Engineer: The target is an anti-anti-sigma factor from Nocardioidaceae, or possibly one domain of it: MRTPAHVLLHDEAVVTLTEADVAEGTAELRWQLRDLVLSGVRRIVVDVAAIDRLPSTTLAALLSAHRACRARGGGVRIRNPNRATLDLLRHTGLHRVFAVEPAPAATDR

The starting design is an 81-residue minibinder: MSEKEKEKEGKSEEDKEKWVKLFEENFQLFLKQFAKDNPELRRALRRAYDKEMEKLFSGDPEIDLEELYFELIELLLKAAA

Co-folded model of the target and the binder:
């Protein structure tokens, strides 16, 4: 059993999502995100480079984690979204919630 | 009633109107994304949306509009699952 004050060495974590993670539902993802927040993480980067289409349940899990992080001054950021993910964020209003990396290029040929 | 009180009330009502427009626009896009061709789901989502939006008009000056936005989106995402 560990005390919280003893363990806070990093306040950022990266979670890489796979299609299997998404296909299995959100139980494991919610557990992982909750464990990170309880361990003192305030900023979570979710790498979605491997994801073609995010389900609404996955987005809800990410938003729940974002709100928990935001209470401590942090939040969730989305790394490597494809166009479909960017459109989904806009259509759900989450583009106003999650920061995106890398920043969209102004012009790309 | 002083002119400053009228200005404050007008600005507060204008802020709420801007947020209502934002929420409604996002909600319509949300319905197209998740409730296409499902009128029962669309009706249930509208009911939940309208109930949450009543908080904007409760008169509570301490309402955090950004937090209400998060709550609304999360509620809708769970209901669309």

Where does it sit?

Analyst: Its first and third helices lie against a mostly helical site. The target offers hydrophobic residues such as L59, L63, L88, L94 and V97, alongside H91, T92 and the positively charged R67, R70 and R96. Every structure and effect here is a prediction, with no binding measurements behind it. Each mutant is compared with the template, meaning the best design so far.

Engineer: Binder L22 rests on target R96, while binder E74 touches target L63 and S64 and forms a salt bridge with R67. What do L22Q and E74Q do?

Analyst: The mutant is predicted to bind much more weakly. It has no reliable pose, so new contacts cannot be read. It gives up a hydrophobic side chain and a negative charge together, and either might matter.

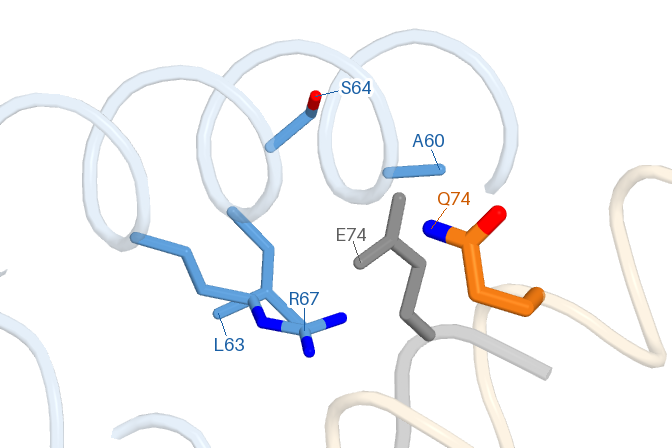
E74Q laid onto the template's pose near target L63, S64 and R67, with the old side chain gray, the new one orange and target residues blue. The close-ups each come from a single predicted structure, whose polar contacts are dashed; the text follows the consensus of the predictions, so the two can differ.

Engineer: What about F30L with Y69I? Binder F30 touches target T92 and makes a backbone hydrogen bond with H91. Binder Y69 lies against target G93 and V97, hydrogen bonding to the G93 backbone.

Analyst: That pair is predicted to be very harmful, and the binder's placement becomes uncertain. Both replacements stay hydrophobic, so the missing features may be the rings' reach or the tyrosine hydroxyl.

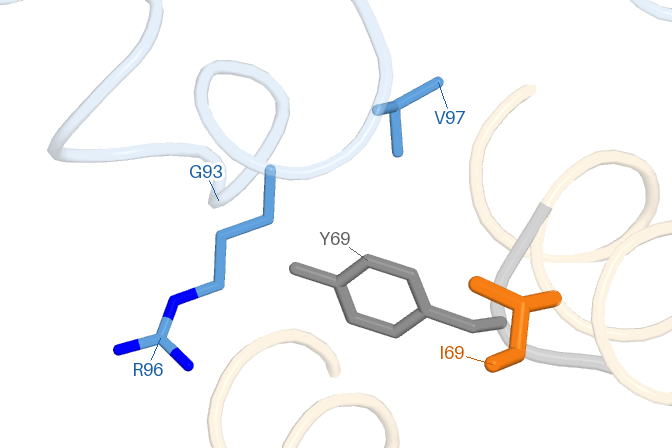
Y69I beside target G93, R96 and V97.

Engineer: Binder E67 forms salt bridges with target R67 and R70, and binder E71 with R67. How do E67D and E71Q fare?

Analyst: They are predicted to weaken binding. D67 keeps only the bridge to R67, and Q71 simply leans on that arginine. Binder F30 also loses its backbone bond. A shorter acid and a neutral amide probably serve the two arginines less well.

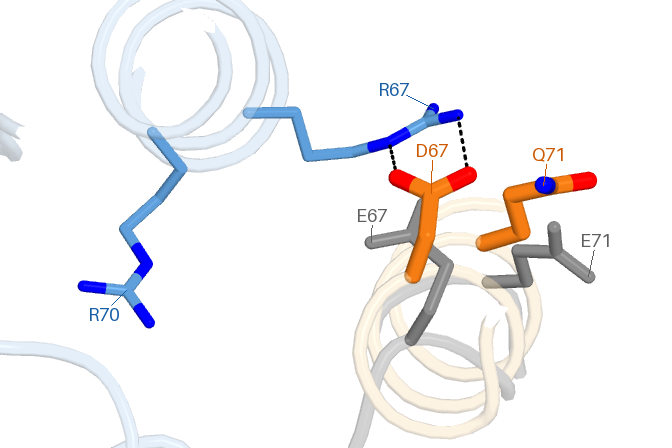
E67D and E71Q with target R67 and R70.

Engineer: Next come K4D and Q33R. Binder K4 has no lasting target contact, and Q33 touches target L88.

Analyst: This mutant is predicted to bind more tightly and becomes the template. R33 keeps L88 and adds target H91, despite approaching the like charge of target R53. Its long side chain may cover more surface, though D4, still making no steady contact, could contribute too.

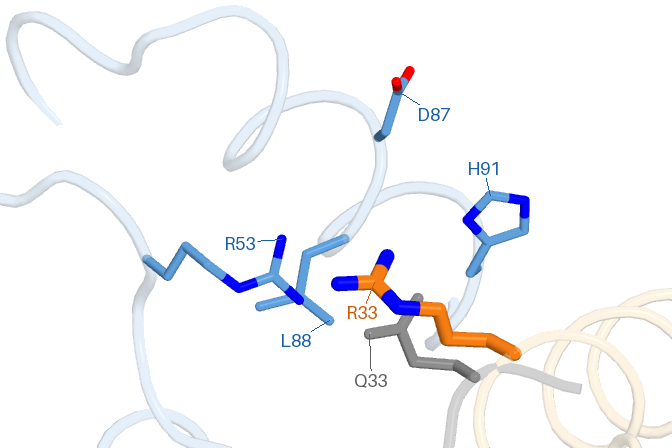
Q33R among target R53, D87, L88 and H91.

Engineer: In this template, binder F70 sits against target L63, R67 and V97, and A81 grazes target S56 and T57. What follows from F70L and A81N?

Analyst: They are predicted to be helpful, and both carry forward. L70 keeps the same partners, while N81 hydrogen bonds to S56 and rests on T57. Binder D64 gains a salt bridge with target R70, and binder E71 trades its bridge to R67 for simple contact. Leucine may fit more easily, or the new polar contacts may account for the gain.

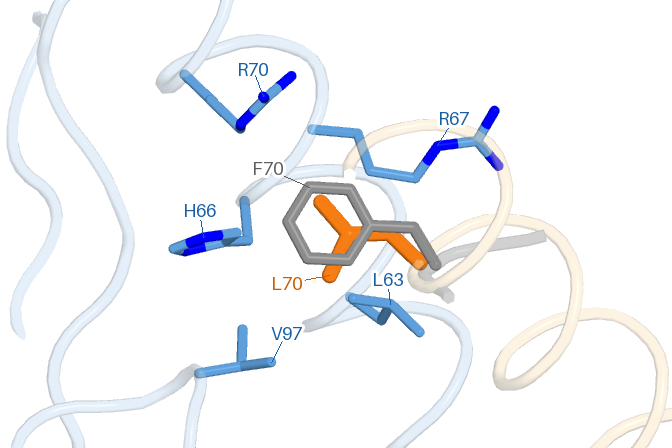
F70L with target L63, H66, R67, R70 and V97.

Engineer: Binder E66 lies along target R70 and pairs with its charge, and binder I73 contacts target L63 and L94. What happens with E66Y and I73Q?

Analyst: Predicted binding is much weaker. Y66 still touches R70 without the salt bridge, and Q73 keeps only L94. A polar amide probably suits that leucine patch poorly, though this pair alone cannot assign the blame.

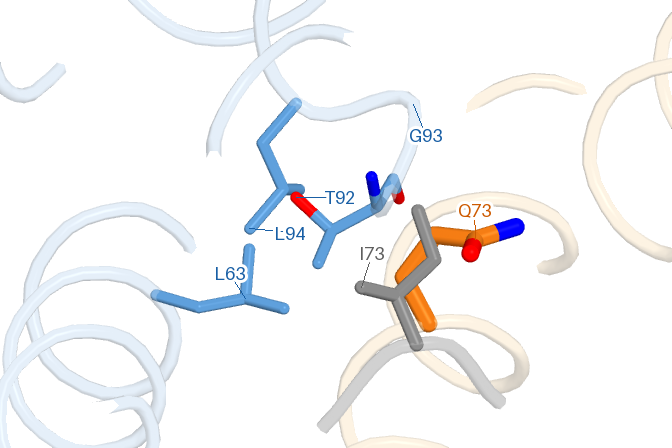
I73Q near target L63, T92, G93 and L94.

Engineer: And E66P with L70D? Binder E66 pairs with target R70, and binder L70 nestles against target L63, R67 and V97.

Analyst: The combination is predicted to be very harmful, leaving no trustworthy pose. Proline can disrupt a helix, and aspartate puts a charge where leucine meets hydrophobic surface. Either could be enough.

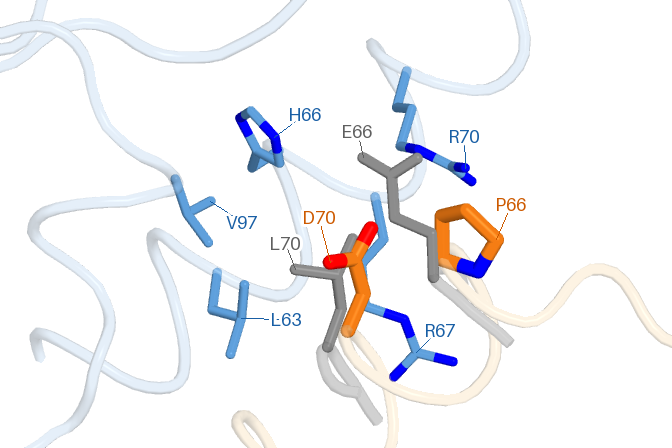
L70D and E66P laid onto the template's pose near target L63, R67, R70 and V97.

Engineer: Binder L29 only brushes target R90 and H91, while binder F30 has its T92 contact and backbone bond to H91. What about L29Q and F30I?

Analyst: This mutant is predicted to bind more weakly. Q29 settles against H91, and I30 still touches T92 but loses the backbone bond. A branched side chain may seat this stretch less well than the ring does, though Q29 could share responsibility.

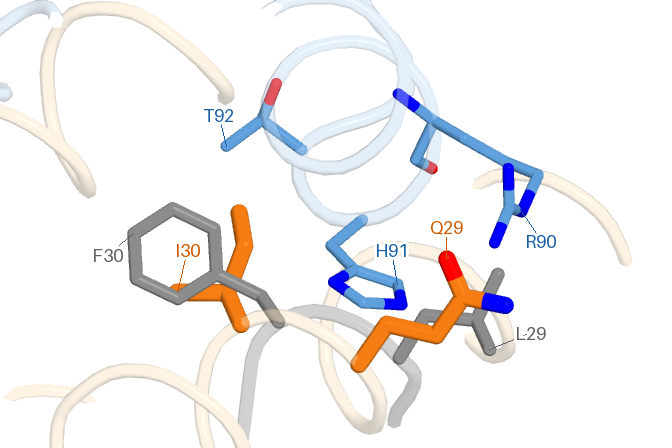
F30I and L29Q beside target R90, H91 and T92.

Engineer: Binder R33 now touches target L88 and H91 and hydrogen bonds to H91. Binder L70 meets target L63, R67 and V97. How do R33T and L70W compare?

Analyst: They are predicted to bind far more weakly, with no dependable arrangement of the chains. Threonine lacks arginine's reach, and tryptophan may be too bulky for the space leucine occupies.

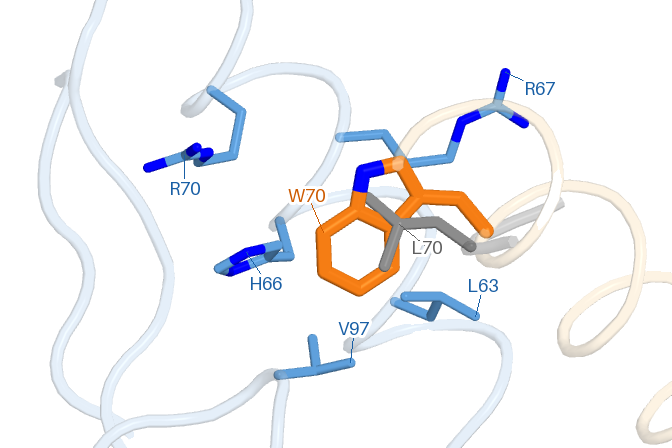
L70W with target L63, H66, R67, R70 and V97.

Engineer: Take L22N with E74Q. Binder L22 touches target R96, and binder E74 touches target L63 and S64 and pairs with R67.

Analyst: The pair is predicted to be very harmful. N22 has no steady contact. Q74 keeps L63 and hydrogen bonds to target S64 and the A60 backbone, but the salt bridge is gone. Those new bonds apparently cannot offset the combined losses.

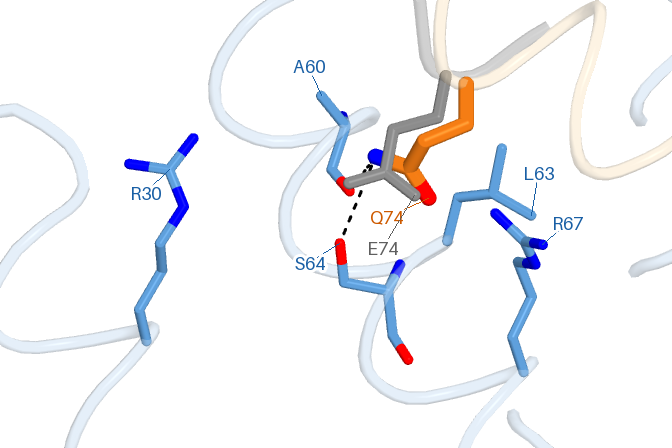
E74Q among target R30, A60, L63, S64 and R67.

Engineer: What about L22F and R33I, given binder L22 on target R96 and binder R33 on target L88 and H91?

Analyst: Binding is predicted to be much weaker. F22 still meets R96, while I33 touches H91 without the hydrogen bond or the L88 contact. Binder F30's backbone bond also disappears. That suggests a poorer hold around H91, without clearing F22.

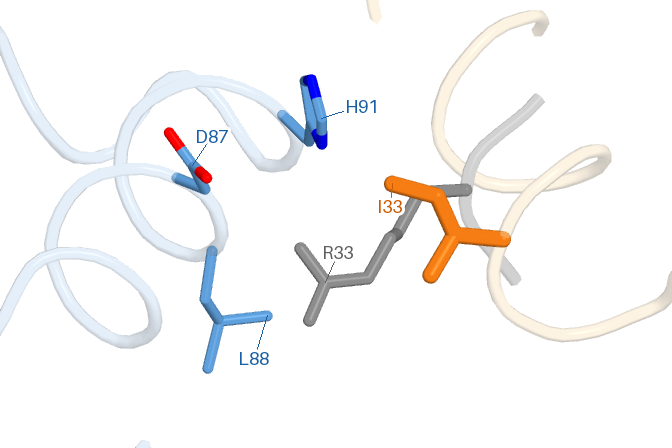
R33I near target D87, L88 and H91.

Engineer: Binder F34 lies against target S56, L88 and T92, and binder E71 against target R67. What do F34E and E71Y give?

Analyst: A mutant predicted to bind far more weakly, whose position is unresolved. Glutamate in place of a packed aromatic ring is a plausible cause, although losing an acid beside R67 may also count.

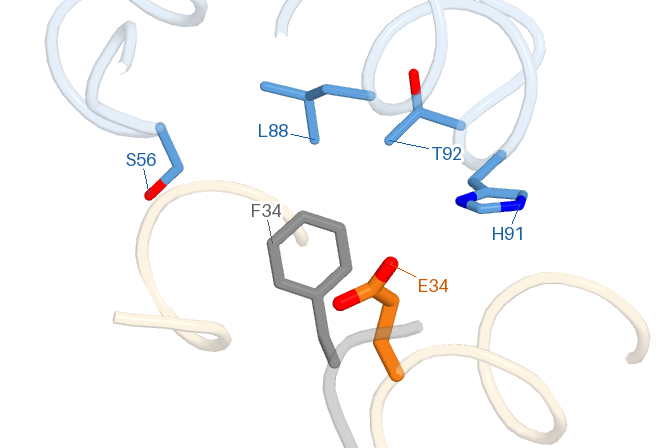
F34E with target S56, L88, H91 and T92.

Engineer: Then L22D and E67Q. Binder L22 contacts target R96, and binder E67 bridges target R67 and R70.

Analyst: These are predicted to be very harmful, and no convincing pose emerges. Aspartate might seem a natural partner for R96, but it removes leucine's hydrophobic surface, while Q67 cannot form either salt bridge.

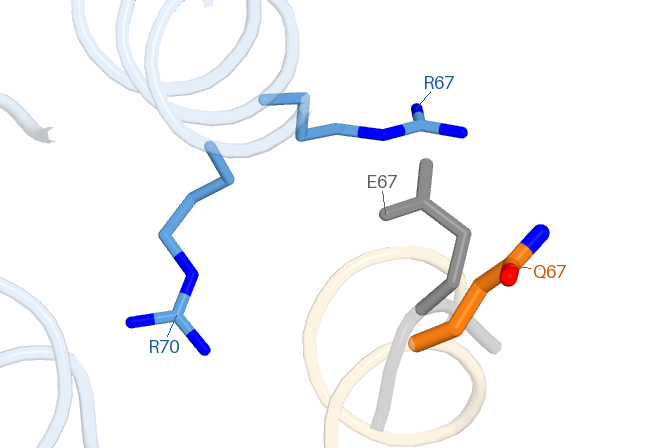
E67Q beside target R67 and R70.

Engineer: How about R33L with Y69R? Binder R33 holds target L88 and H91, and binder Y69 touches target V97 and hydrogen bonds to the G93 backbone.

Analyst: The mutant is predicted to bind much more weakly. L33 keeps both partners but no hydrogen bond, and R69 only skims target G93, R96 and V97. Binder L22, F30 and N81 lose interactions too, though L77 gains one. Arginine probably replaces the ring poorly on an already positive surface.

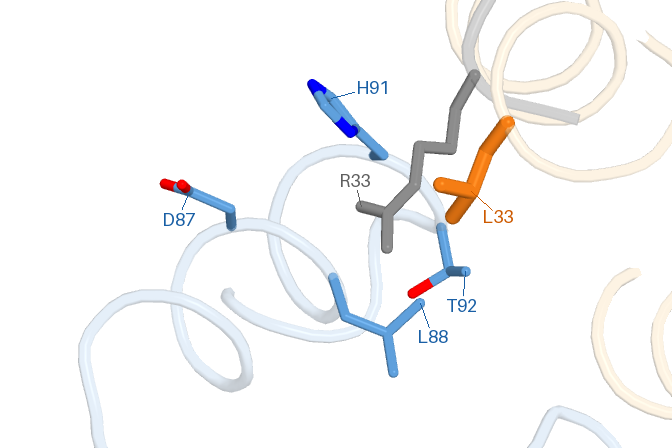
R33L near target D87, L88, H91 and T92.

Engineer: Binder E71 touches target R67, and binder E74 pairs with it while touching target L63 and S64. What about E71D and E74R?

Analyst: They are predicted to be harmful. D71 gains a salt bridge with R67, but R74 brings a positive charge close to it, and binder D64 loses its bridge to target R70. Repulsion is a likely cost, perhaps softened by D71.

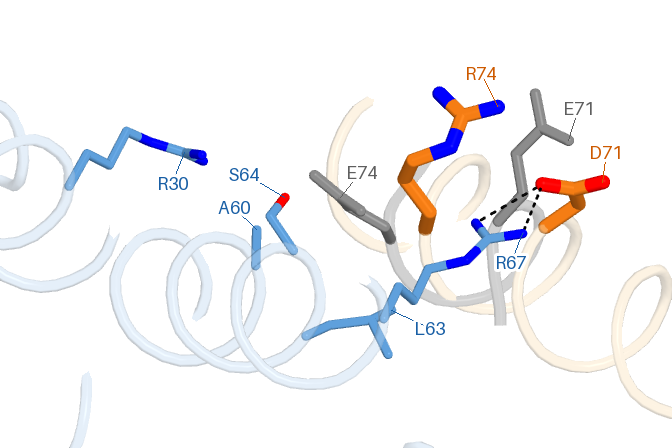
E74R and E71D with target R30, A60, L63, S64 and R67.

Engineer: Now L45F and E66Y. Binder L45, in the second helix, has no steady target contact, and binder E66 has its salt bridge with target R70.

Analyst: This mutant is predicted to bind more tightly and is the new template. Y66 lies against R70, and F45 makes no steady contact. Binder Y69 switches its hydrogen bond from target G93 to R96, E71 regains its bridge to R67, and binder L77 gains a backbone bond to target S56, while F30 loses its own. A ring can stack against arginine, but F45 might also help within the binder. The result points to I73Q as the problem in the earlier E66Y mutant.

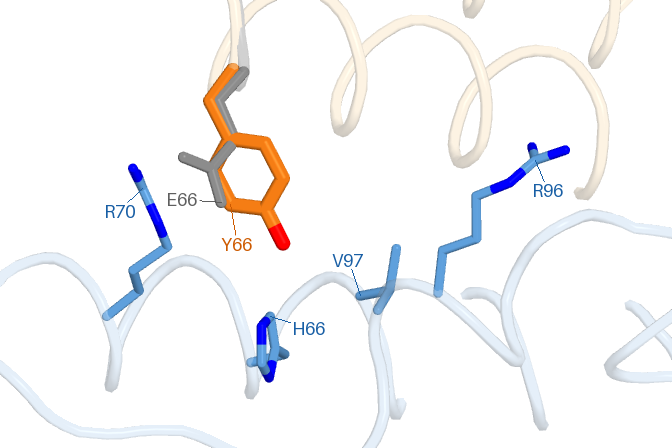
E66Y near target H66, R70, R96 and V97.

Engineer: What do M1N and I73Q do? Binder M1 has no lasting contact, and I73 sits on target L63 and L94.

Analyst: They are predicted to be very harmful. N1 stays clear of the target. Q73 keeps L94 and hydrogen bonds to the target T92 backbone, but leaves L63, and binder N26, Y69 and L77 lose hydrogen bonds. The new bond seems a poor exchange for hydrophobic packing.

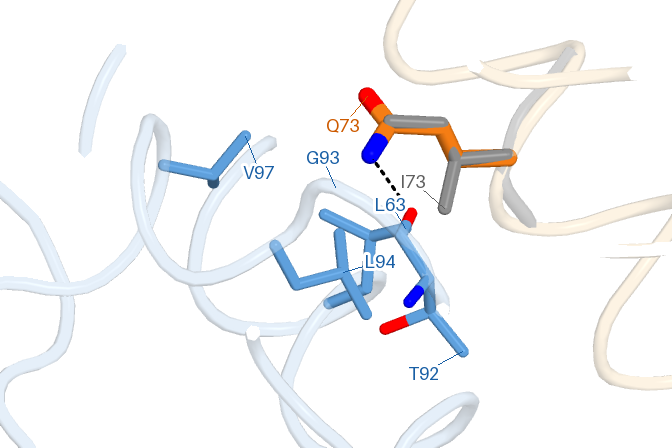
I73Q among target L63, T92, G93, L94 and V97.

Engineer: And S2N with I73Q? Binder S2 makes no steady contact either, while I73 has its two target leucines.

Analyst: Predicted binding is again much weaker, this time without a credible pose. Since S2 is outside the interface, Q73 is the likelier cause.

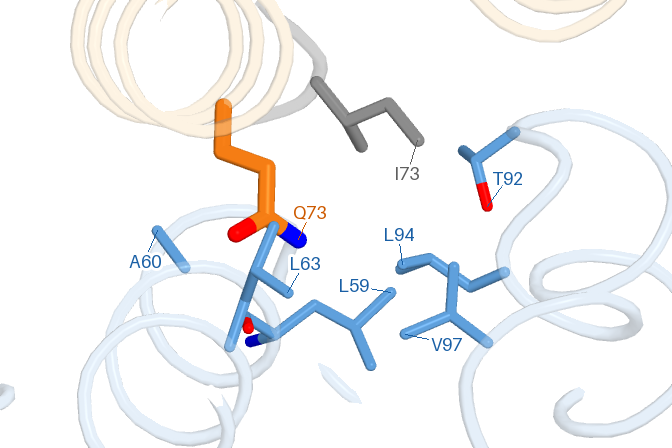
I73Q laid onto the template's pose near target L59, L63, L94 and V97.

Engineer: What of R43K with I73Q? Binder R43 has no regular target partner, and I73 touches target L63 and L94.

Analyst: It is predicted to bind far more weakly. K43 makes no steady contact, and Q73 retains only L94. Binder Y69 recovers its bond to target G93, but binder N26 and F30 let go of target T92, and binder E67 loses target R70. The same outcome with different partner substitutions strongly suggests that position 73 needs its hydrophobic side chain.

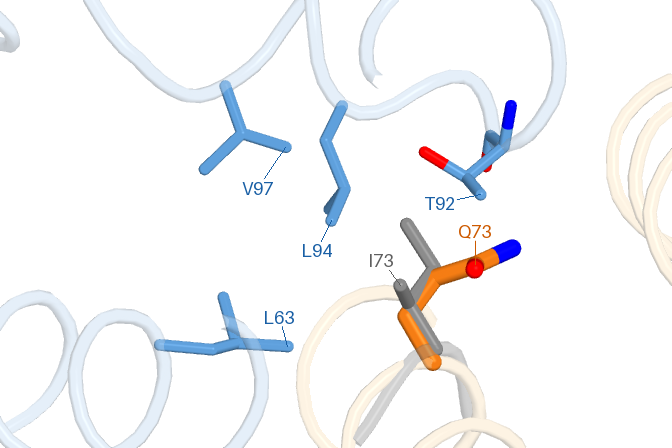
I73Q with target L63, T92, L94 and V97.

Engineer: Which design is best overall?

Analyst: The one carrying K4D, Q33R, L45F, E66Y, F70L and A81N, with a confidently modelled interface and much tighter predicted binding than the start: MSEDEKEKEGKSEEDKEKWVKLFEENFQLFLKRFAKDNPELRRAFRRAYDKEMEKLFSGDPEIDLYELYLELIELLLKAAN

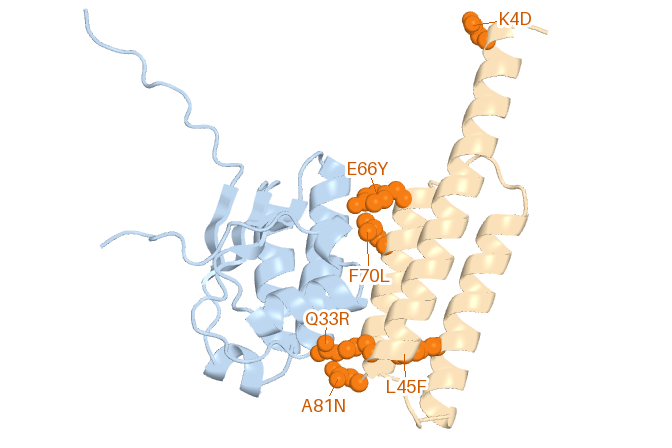
The final complex, with the target pale blue, the binder pale orange and side chains that differ from the start as orange spheres.

Engineer: So what does this target want from a binder?

Analyst: The predictions favor a hydrophobic face on the third helix, with binder L70, I73 and L77 covering target L59, L63, L94 and V97. The case for I73 is clearest. Around that face they favor acids at binder 64, 67, 71 and 74 for target R67 and R70, tyrosines at binder 66 and 69 for target R70 and R96, and binder N81 by target T57.

On the first helix, they favor binder R33, long and able to hydrogen bond to target H91, the rings of F30 and F34 against target T92, and keeping L22. They disfavor polar or charged replacements for the hydrophobic residues, tryptophan at binder 70, proline at 66, short side chains at 33, and arginine at 69 or 74. Because the substitutions come in pairs, most of these single-position preferences remain inferences.